Engineer: The target is a bacterial HEPN domain-containing protein: MTVDTVKTIAYWRESAAYDLETGQTLLRSKKYPYALFFGHLAIEKLLKALVVRHSGGHAPYSHSLVMLAGKTGLALPEAMIDQLAEFMEFHTEARYPDAKMDFYQKCTREFARGKFKEVKKVYTWLLKKSGI

The starting design is an 80-residue minibinder: MASSKEKKKEILEKIEDVFKKIAKEAGNAKEIFEQAYEALLKGDIDIQSLEELLEKYGKNNREINRLAFKLFQLIDELEQ

A model of the two together, with the target as the first chain:
């Protein structure tokens, strides 16, 4: 593994950790759609770190969590693939809410706390499975 | 001792199989939606039946995402 590859992995992993902490802070501040948006970003960046570790190259341009996960070299449980697909919705719906604000109304305290807990579990699982 | 060419051919065949499964699941999902919409237009659908059809649609969506994951794994293997 090259020095550039090591630095690239560290960049994505550290940025992912920063975004996860930001999401946690927003959750405590009751900014629920934004908390989930940053939860999604944390997972995306962690998956990019894992793709770089696996490929030895640069992270793909894609923002699809399912695509990124498929390129990590890790075997994922089917339930976790379902969770990644759901997390992808947090990015689009939080940034560009529809005219009816359906996502903002759906993001109750209970919904957001539950979903952020799922994000943290997936995040921790990916770290433990990959070894960094 | 399969050649690199034979290994790639095997991976491409698996990719084709996954693609066919995705197409089938997408067709199944479309059919579920069409059945629900037709029943609504006729005034024949009740709420329980609609919930059952939407749950079936949700299962198809989950399967498509699982197949997409497998497809990207195979693409990654092909690129090795």
């Amino acid at each position: 593994m090259t020095v550039d590859t090591v630095k690239t992995i560290a960049y994505w992993r550290e940025s992912a950790a920063y975004d996860l902490e930001t999401g946690q802070t927003l959750l405590r501040s009751k900014k629920y759609p934004y908390a989930l948006f940053f939860g999604h970003l944390a997972i995306e960046k962690l998956l990019k770190a894992l793709v770089v570790r696996h490929s030895g190259g640069h992270a793909p341009y894609s923002h699809s969590l399912v695509m990124l996960a498929g390129k990590t070299g890790l075997a994922l449980p089917e339930a976790m693939i379902d969770q990644l697909a759901e997390f992808m919705e947090f990015h689009t719906e939080a940034r560009y809410p529809d005219a009816k604000m359906d996502f903002y109304q759906k993001c109750t305290r209970e919904f957001a706390r539950g979903k952020f807990k799922e994000v943290k579990k997936v995040y921790t699982w990916l770290l433990k499975k990959s070894g960094i | 001792m399969a050649s690199s060419k034979e290994k790639k051919k095997e991976i491409l065949e698996k990719i084709e199989d996954v693609f066919k499964k995705i197409a089938k699941e997408a067709g199944n999902a479309k059919e579920i939606f069409e059945q629900a919409y037709e029943a609504l237009l006729k005034g024949d659908i009740d709420i329980q039946s609609l919930e059952e059809l939407l749950e079936k649609y949700g299962k198809n969506n989950r399967e498509i995402n699982r197949l997409a994951f497998k497809l990207f794994q195979l693409i990654d293997e092909l690129e090795q």

Where do they meet?

Analyst: The structures and binding outcomes here are all predictions, with no measurements behind them. The binder's fourth helix lies across the site, with F69 against target A69, G70, L76 and I81, and F72 against target M67 and G70. At one end, binder R62 and R66 face the acidic patch of target E78 and D82. At the other, binder D76 and E79 meet target K71.

Engineer: Taking that as the parent sequence, what does F69I do?

Analyst: Computed binding goes down. The phenylalanine ring reaches target L76 and I81, whereas the isoleucine mutant has no reliable placement. A shorter, branched side chain probably cannot fill the same space.

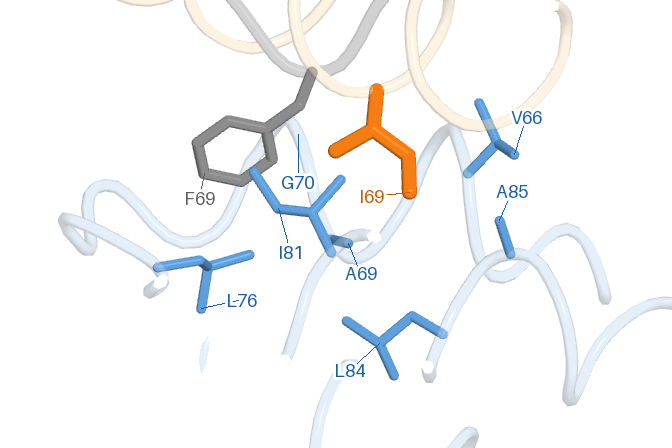
Binder F69I, with the old side chain gray, the new one orange, and target residues including L76 and I81 blue. Dashes in these pictures mark polar contacts in a single prediction; some don't hold up in repeat predictions, and the text doesn't count them.

Engineer: What about D76E with E79K?

Analyst: Predicted affinity decreases. Binder D76 hydrogen-bonds to target H54, and binder E79 forms a salt bridge with target K71. The mutant's position is uncertain. Lysine may repel K71, and the longer glutamate may fit H54 poorly, but the effects cannot be separated.

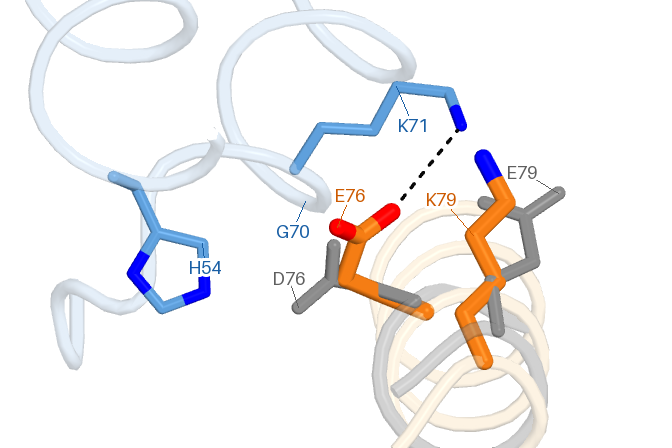
Binder D76E and E79K beside target H54, G70 and K71.

Engineer: And F69V?

Analyst: This is expected to be a weaker binder. No dependable arrangement replaces the ring's packing. Valine is smaller still than isoleucine, so hydrophobicity alone seems insufficient here.

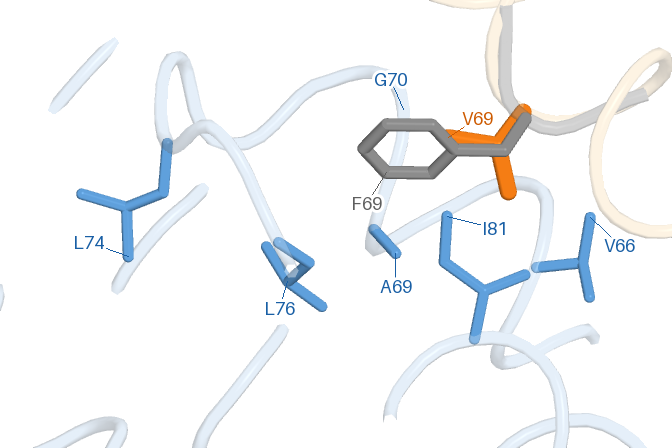
Binder F69V with target A69, G70, L76 and I81.

Engineer: How does Y57P with F69Y fare?

Analyst: Computed binding goes up sharply, and this becomes the parent sequence. Tyrosine keeps a ring against target A69, G70 and I81, while its hydroxyl allows hydrogen bonds to the backbone of target L74 and L76. The binder's third helix also joins in, with I47 on target M67 and E51 at target S62 and S64. Binder P57, in that helix, has no lasting target contact but might alter the helix's shape, so neither substitution gets sole credit.

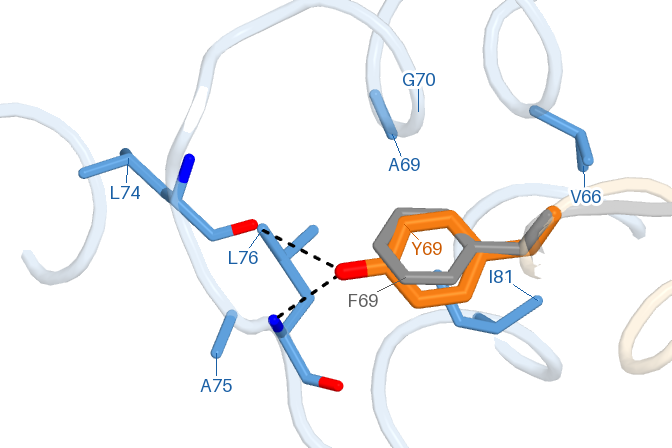
Binder F69Y with target G70, L74, L76 and I81.

Engineer: From that parent sequence, what does E51K do?

Analyst: Predicted affinity decreases steeply. Binder E51 hydrogen-bonds to target S62 and the backbone of S64. Lysine cannot accept such bonds, which may partly explain why the mutant finds no clear position.

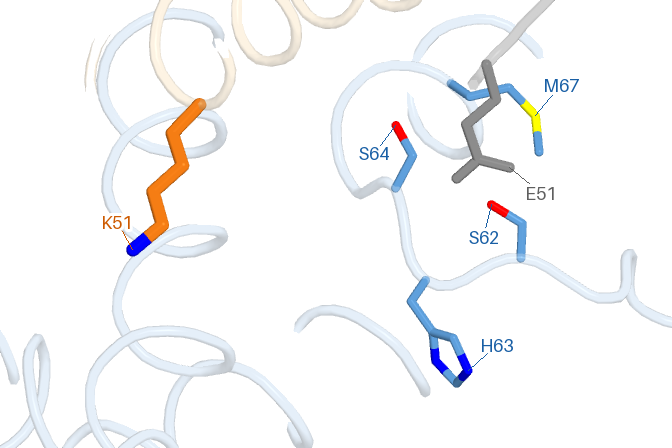
Binder E51K, overlaid on the parent's pose, near target S62, S64 and M67.

Engineer: What about E51Q with A68L?

Analyst: Computed binding drops a long way. Binder Q51 loses the serine contacts and only brushes target M67. Binder L68, on the fourth helix, grazes target V66 just as alanine does, so its bulk adds no evident packing. Either substitution could be responsible.

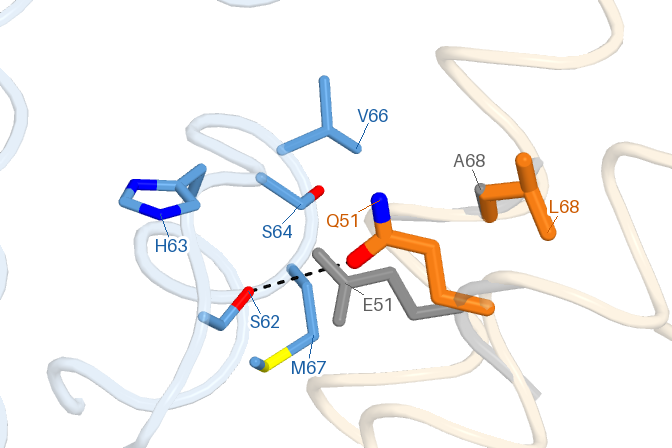
Binder E51Q and A68L with target S62, S64, V66 and M67.

Engineer: And R66L with Y69L?

Analyst: A much weaker binder is expected. Leucine can reproduce neither binder R66's salt bridges to target E78 and D82 nor the tyrosine's hydrogen bonds, and the mutant cannot be placed with confidence.

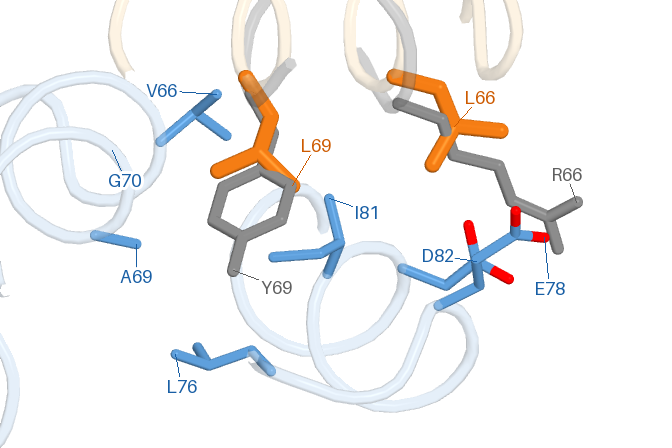
Binder R66L and Y69L with target L76, E78, I81 and D82.

Engineer: How about E51R with R62E?

Analyst: Predicted affinity decreases greatly. Both charges reverse, one at the target's S62 loop and one where binder R62 forms a salt bridge with target D82. No reliable complex emerges, so repulsion from D82 is only a plausible contributor.

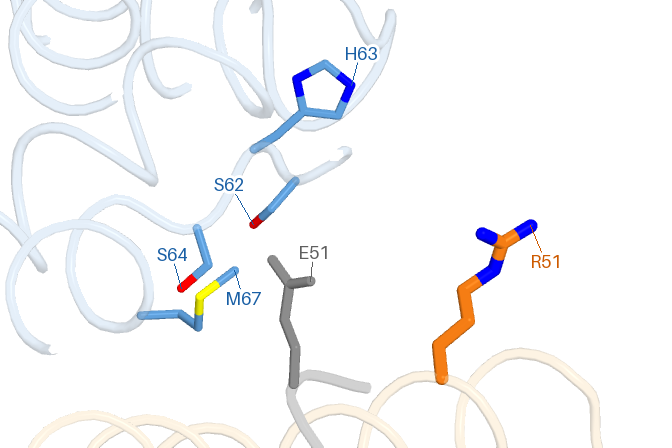
Binder E51R, overlaid on the parent's pose, near target S62, H63 and S64.

Engineer: What happens with I47R and Q73E?

Analyst: Computed binding goes far down. Binder I47 rests on target M67, and binder Q73 on target G70. Both become charged, which may be costly against surfaces offering no opposite charge, and the mutant's placement is unresolved.

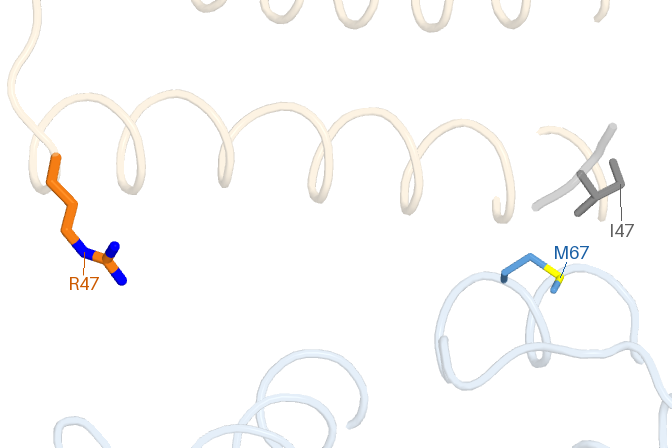
Binder I47R, overlaid on the parent's pose, beside target M67.

Engineer: And E51L with R62K?

Analyst: That is expected to be a weaker binder. Binder L51 gives up the serine hydrogen bonds without gaining a stable contact. Binder K62 still touches target D82, but the salt bridge is gone.

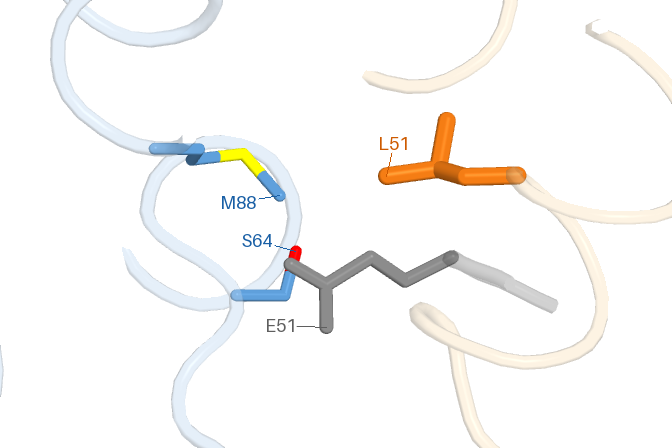
Binder E51L near target S64 and M88, with the parent overlaid on the mutant's pose.

Engineer: What about R62N with Q73E?

Analyst: There is a large decrease in predicted affinity. Asparagine removes the positive charge facing target D82, and glutamate adds a negative one by target G70. With no trustworthy structure for the mutant, their shares are unclear.

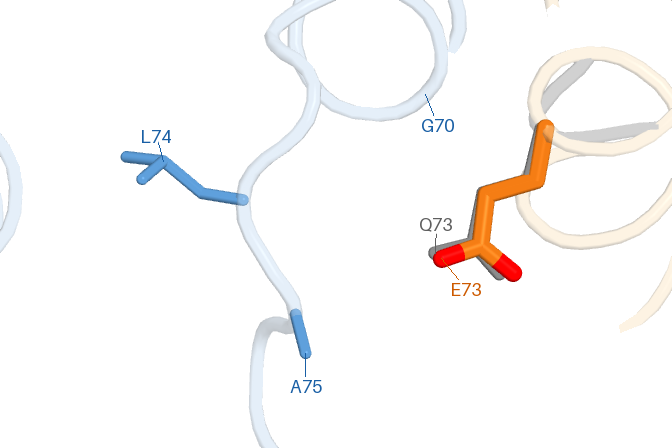
Binder Q73E with target G70, L74 and A75.

Engineer: How does R62E with F72M fare?

Analyst: Computed binding goes down. Binder E62 sits close to target D82, putting like charges where the salt bridge was. Binder M72 keeps the ring's partners, target M67 and G70, and also reaches K71, but binder I47 loses its hold on M67.

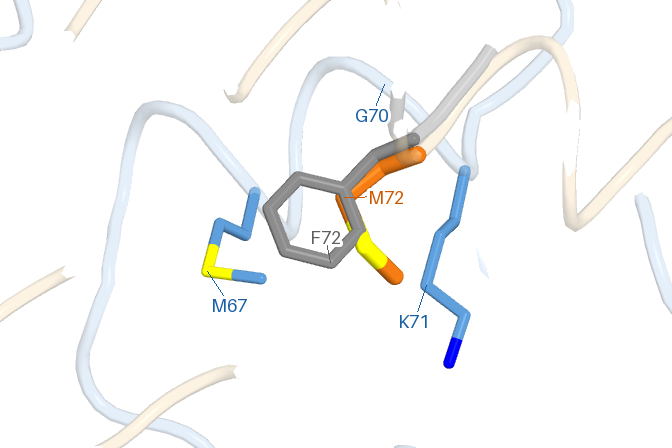
Binder F72M with target M67, G70 and K71.

Engineer: And E51V alone?

Analyst: Predicted affinity increases, making this the parent sequence. Valine trades glutamate's hydrogen bonds for packing against target S64 and M67, so those bonds are dispensable. A compact nonpolar side chain appears to suit this spot, whereas the longer leucine, paired with R62K, fails to settle there.

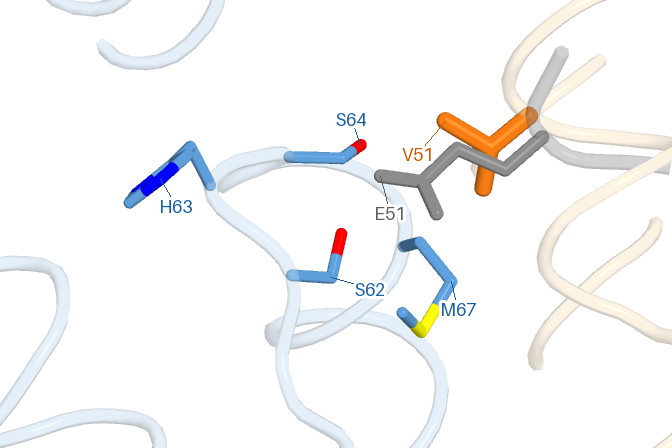
Binder E51V with target S62, S64 and M67.

Engineer: What do N60K and Y69I do to it?

Analyst: They give what is expected to be a far weaker binder. Binder N60, in a loop, only skims target E89, while binder Y69 both packs and hydrogen-bonds. The mutant has no well-defined position. Given the F69I result, losing the ring is the likelier cause.

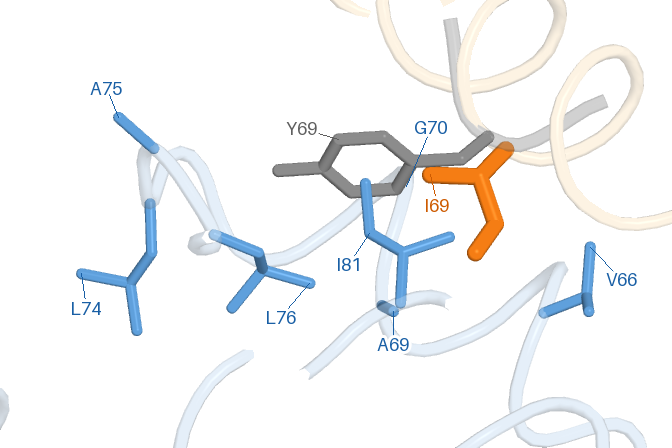
Binder Y69I with target G70, L74, L76 and I81.

Engineer: What about K7R with G27P?

Analyst: Computed binding goes up, and both substitutions enter the parent sequence. Binder position 7 is in the first helix and 27 in a loop, and neither keeps contact with the target before or after. Proline might stiffen the loop, but the contacts do not explain the gain.

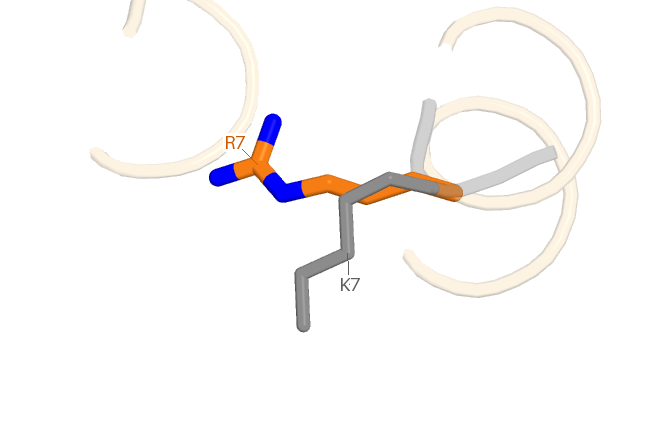
Binder K7R, with no target residue near enough to draw.

Engineer: And S49A with R62K?

Analyst: Predicted affinity is essentially unchanged, so the parent sequence stays. Binder position 49, in the third helix, has no persistent target contact either way. Binder K62 remains against target D82 without the salt bridge, suggesting that a nearby positive charge may suffice.

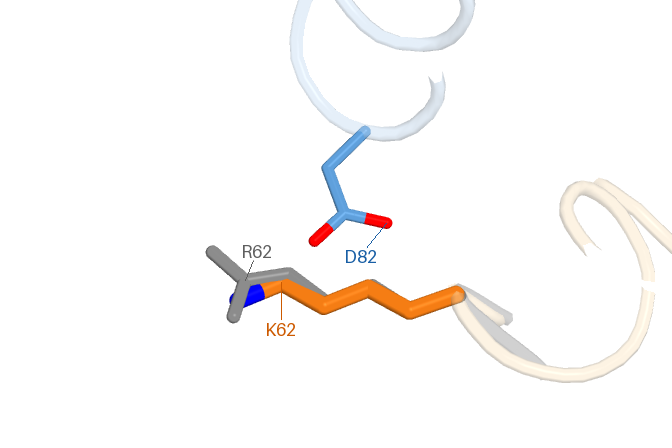
Binder R62K beside target D82.

Engineer: How about R66E with F72M?

Analyst: Computed binding falls sharply. Binder position 66 loses its salt bridges to target E78 and D82 and brings a negative charge near D82. Binder F72 covers target V66 and M67 in this parent sequence, whereas methionine lies on M67, G70 and K71. The third helix rearranges too: binder I47 leaves target M67 and K71, binder Q48 moves from target S62 to Y61, and binder L54 meets M67.

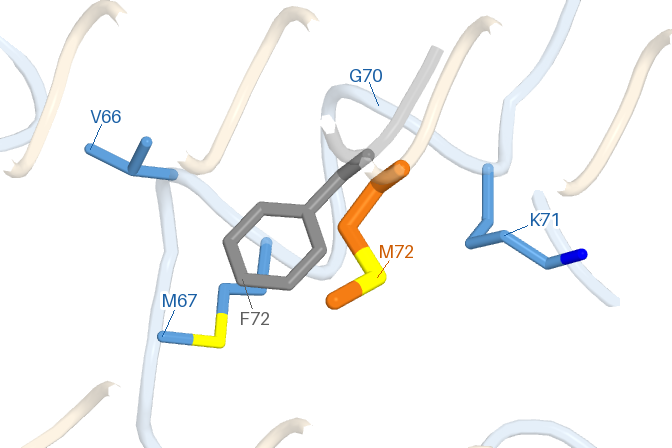
Binder F72M with target V66, M67, G70 and K71.

Engineer: What does N65F with F72M do?

Analyst: Predicted affinity decreases substantially. Binder F65 touches target A85 just as asparagine does, and binder M72 again misses target V66. Binder I47's packing and binder Q48's bond to target S62 disappear. New contacts, from Q48 to target M67 and from binder E55 to target S64 and M88, apparently do not compensate.

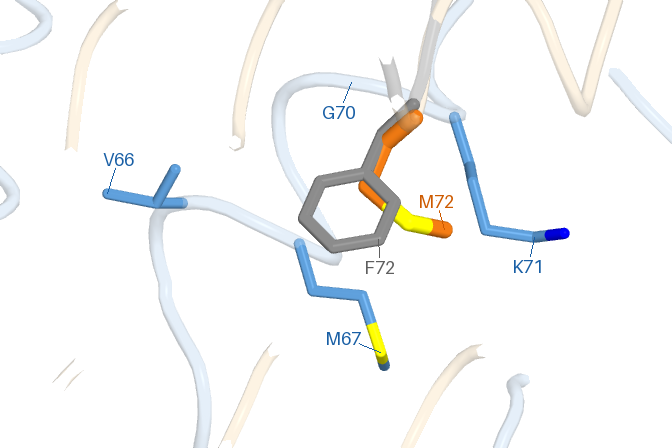
Binder F72M among target V66, M67, G70 and K71.

Engineer: And N60E with F72L?

Analyst: This mutant is expected to be a much weaker binder. Binder E60 loses the faint touch on target E89, and binder L72 lies on target M67 and G70 without reaching V66. Binder Q48 and V51 let go of target S62 and S64, respectively. The ring may help seat the third helix, though no mutant changes position 72 alone.

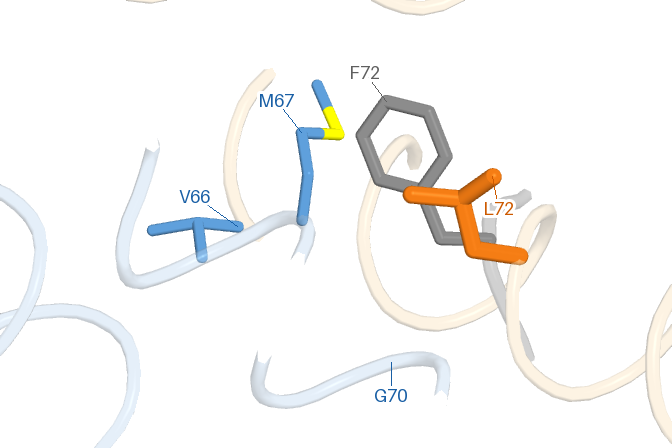
Binder F72L with target V66, M67 and G70.

Engineer: Which design comes out best overall?

Analyst: The one carrying K7R, G27P, E51V, Y57P and F69Y, with a confidently modelled interface and computed binding far above the start: MASSKERKKEILEKIEDVFKKIAKEAPNAKEIFEQAYEALLKGDIDIQSLVELLEKPGKNNREINRLAYKLFQLIDELEQ

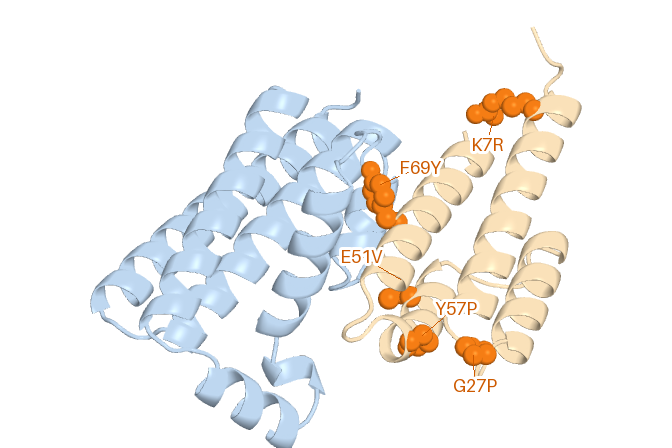
The final complex, with the target pale blue, the binder pale orange and the substituted side chains as orange spheres.

Engineer: So what does this target want from a binder?

Analyst: The predictions favor an aromatic centre on the fourth helix. Tyrosine at binder position 69 packs against target A69, G70, L76 and I81 and hydrogen-bonds to the backbone of L74 and L76. Phenylalanine at binder position 72 covers target V66 and M67.

Complementary charges flank that centre: positive at binder 62 and 66 for the target's E78 and D82 patch, and negative at binder 76 and 79 for the H54 and K71 end. On the binder's third helix, they favor nonpolar I47 and compact V51 around target M67, with binder Q48 hydrogen-bonding to target S62.

They disfavor aliphatic replacements for either ring, reversed flanking charges and long positive side chains at binder 47 or 51. The evidence is firmest at positions 69 and 51, where single substitutions isolate the effect; elsewhere it rests on paired changes and modelled contacts.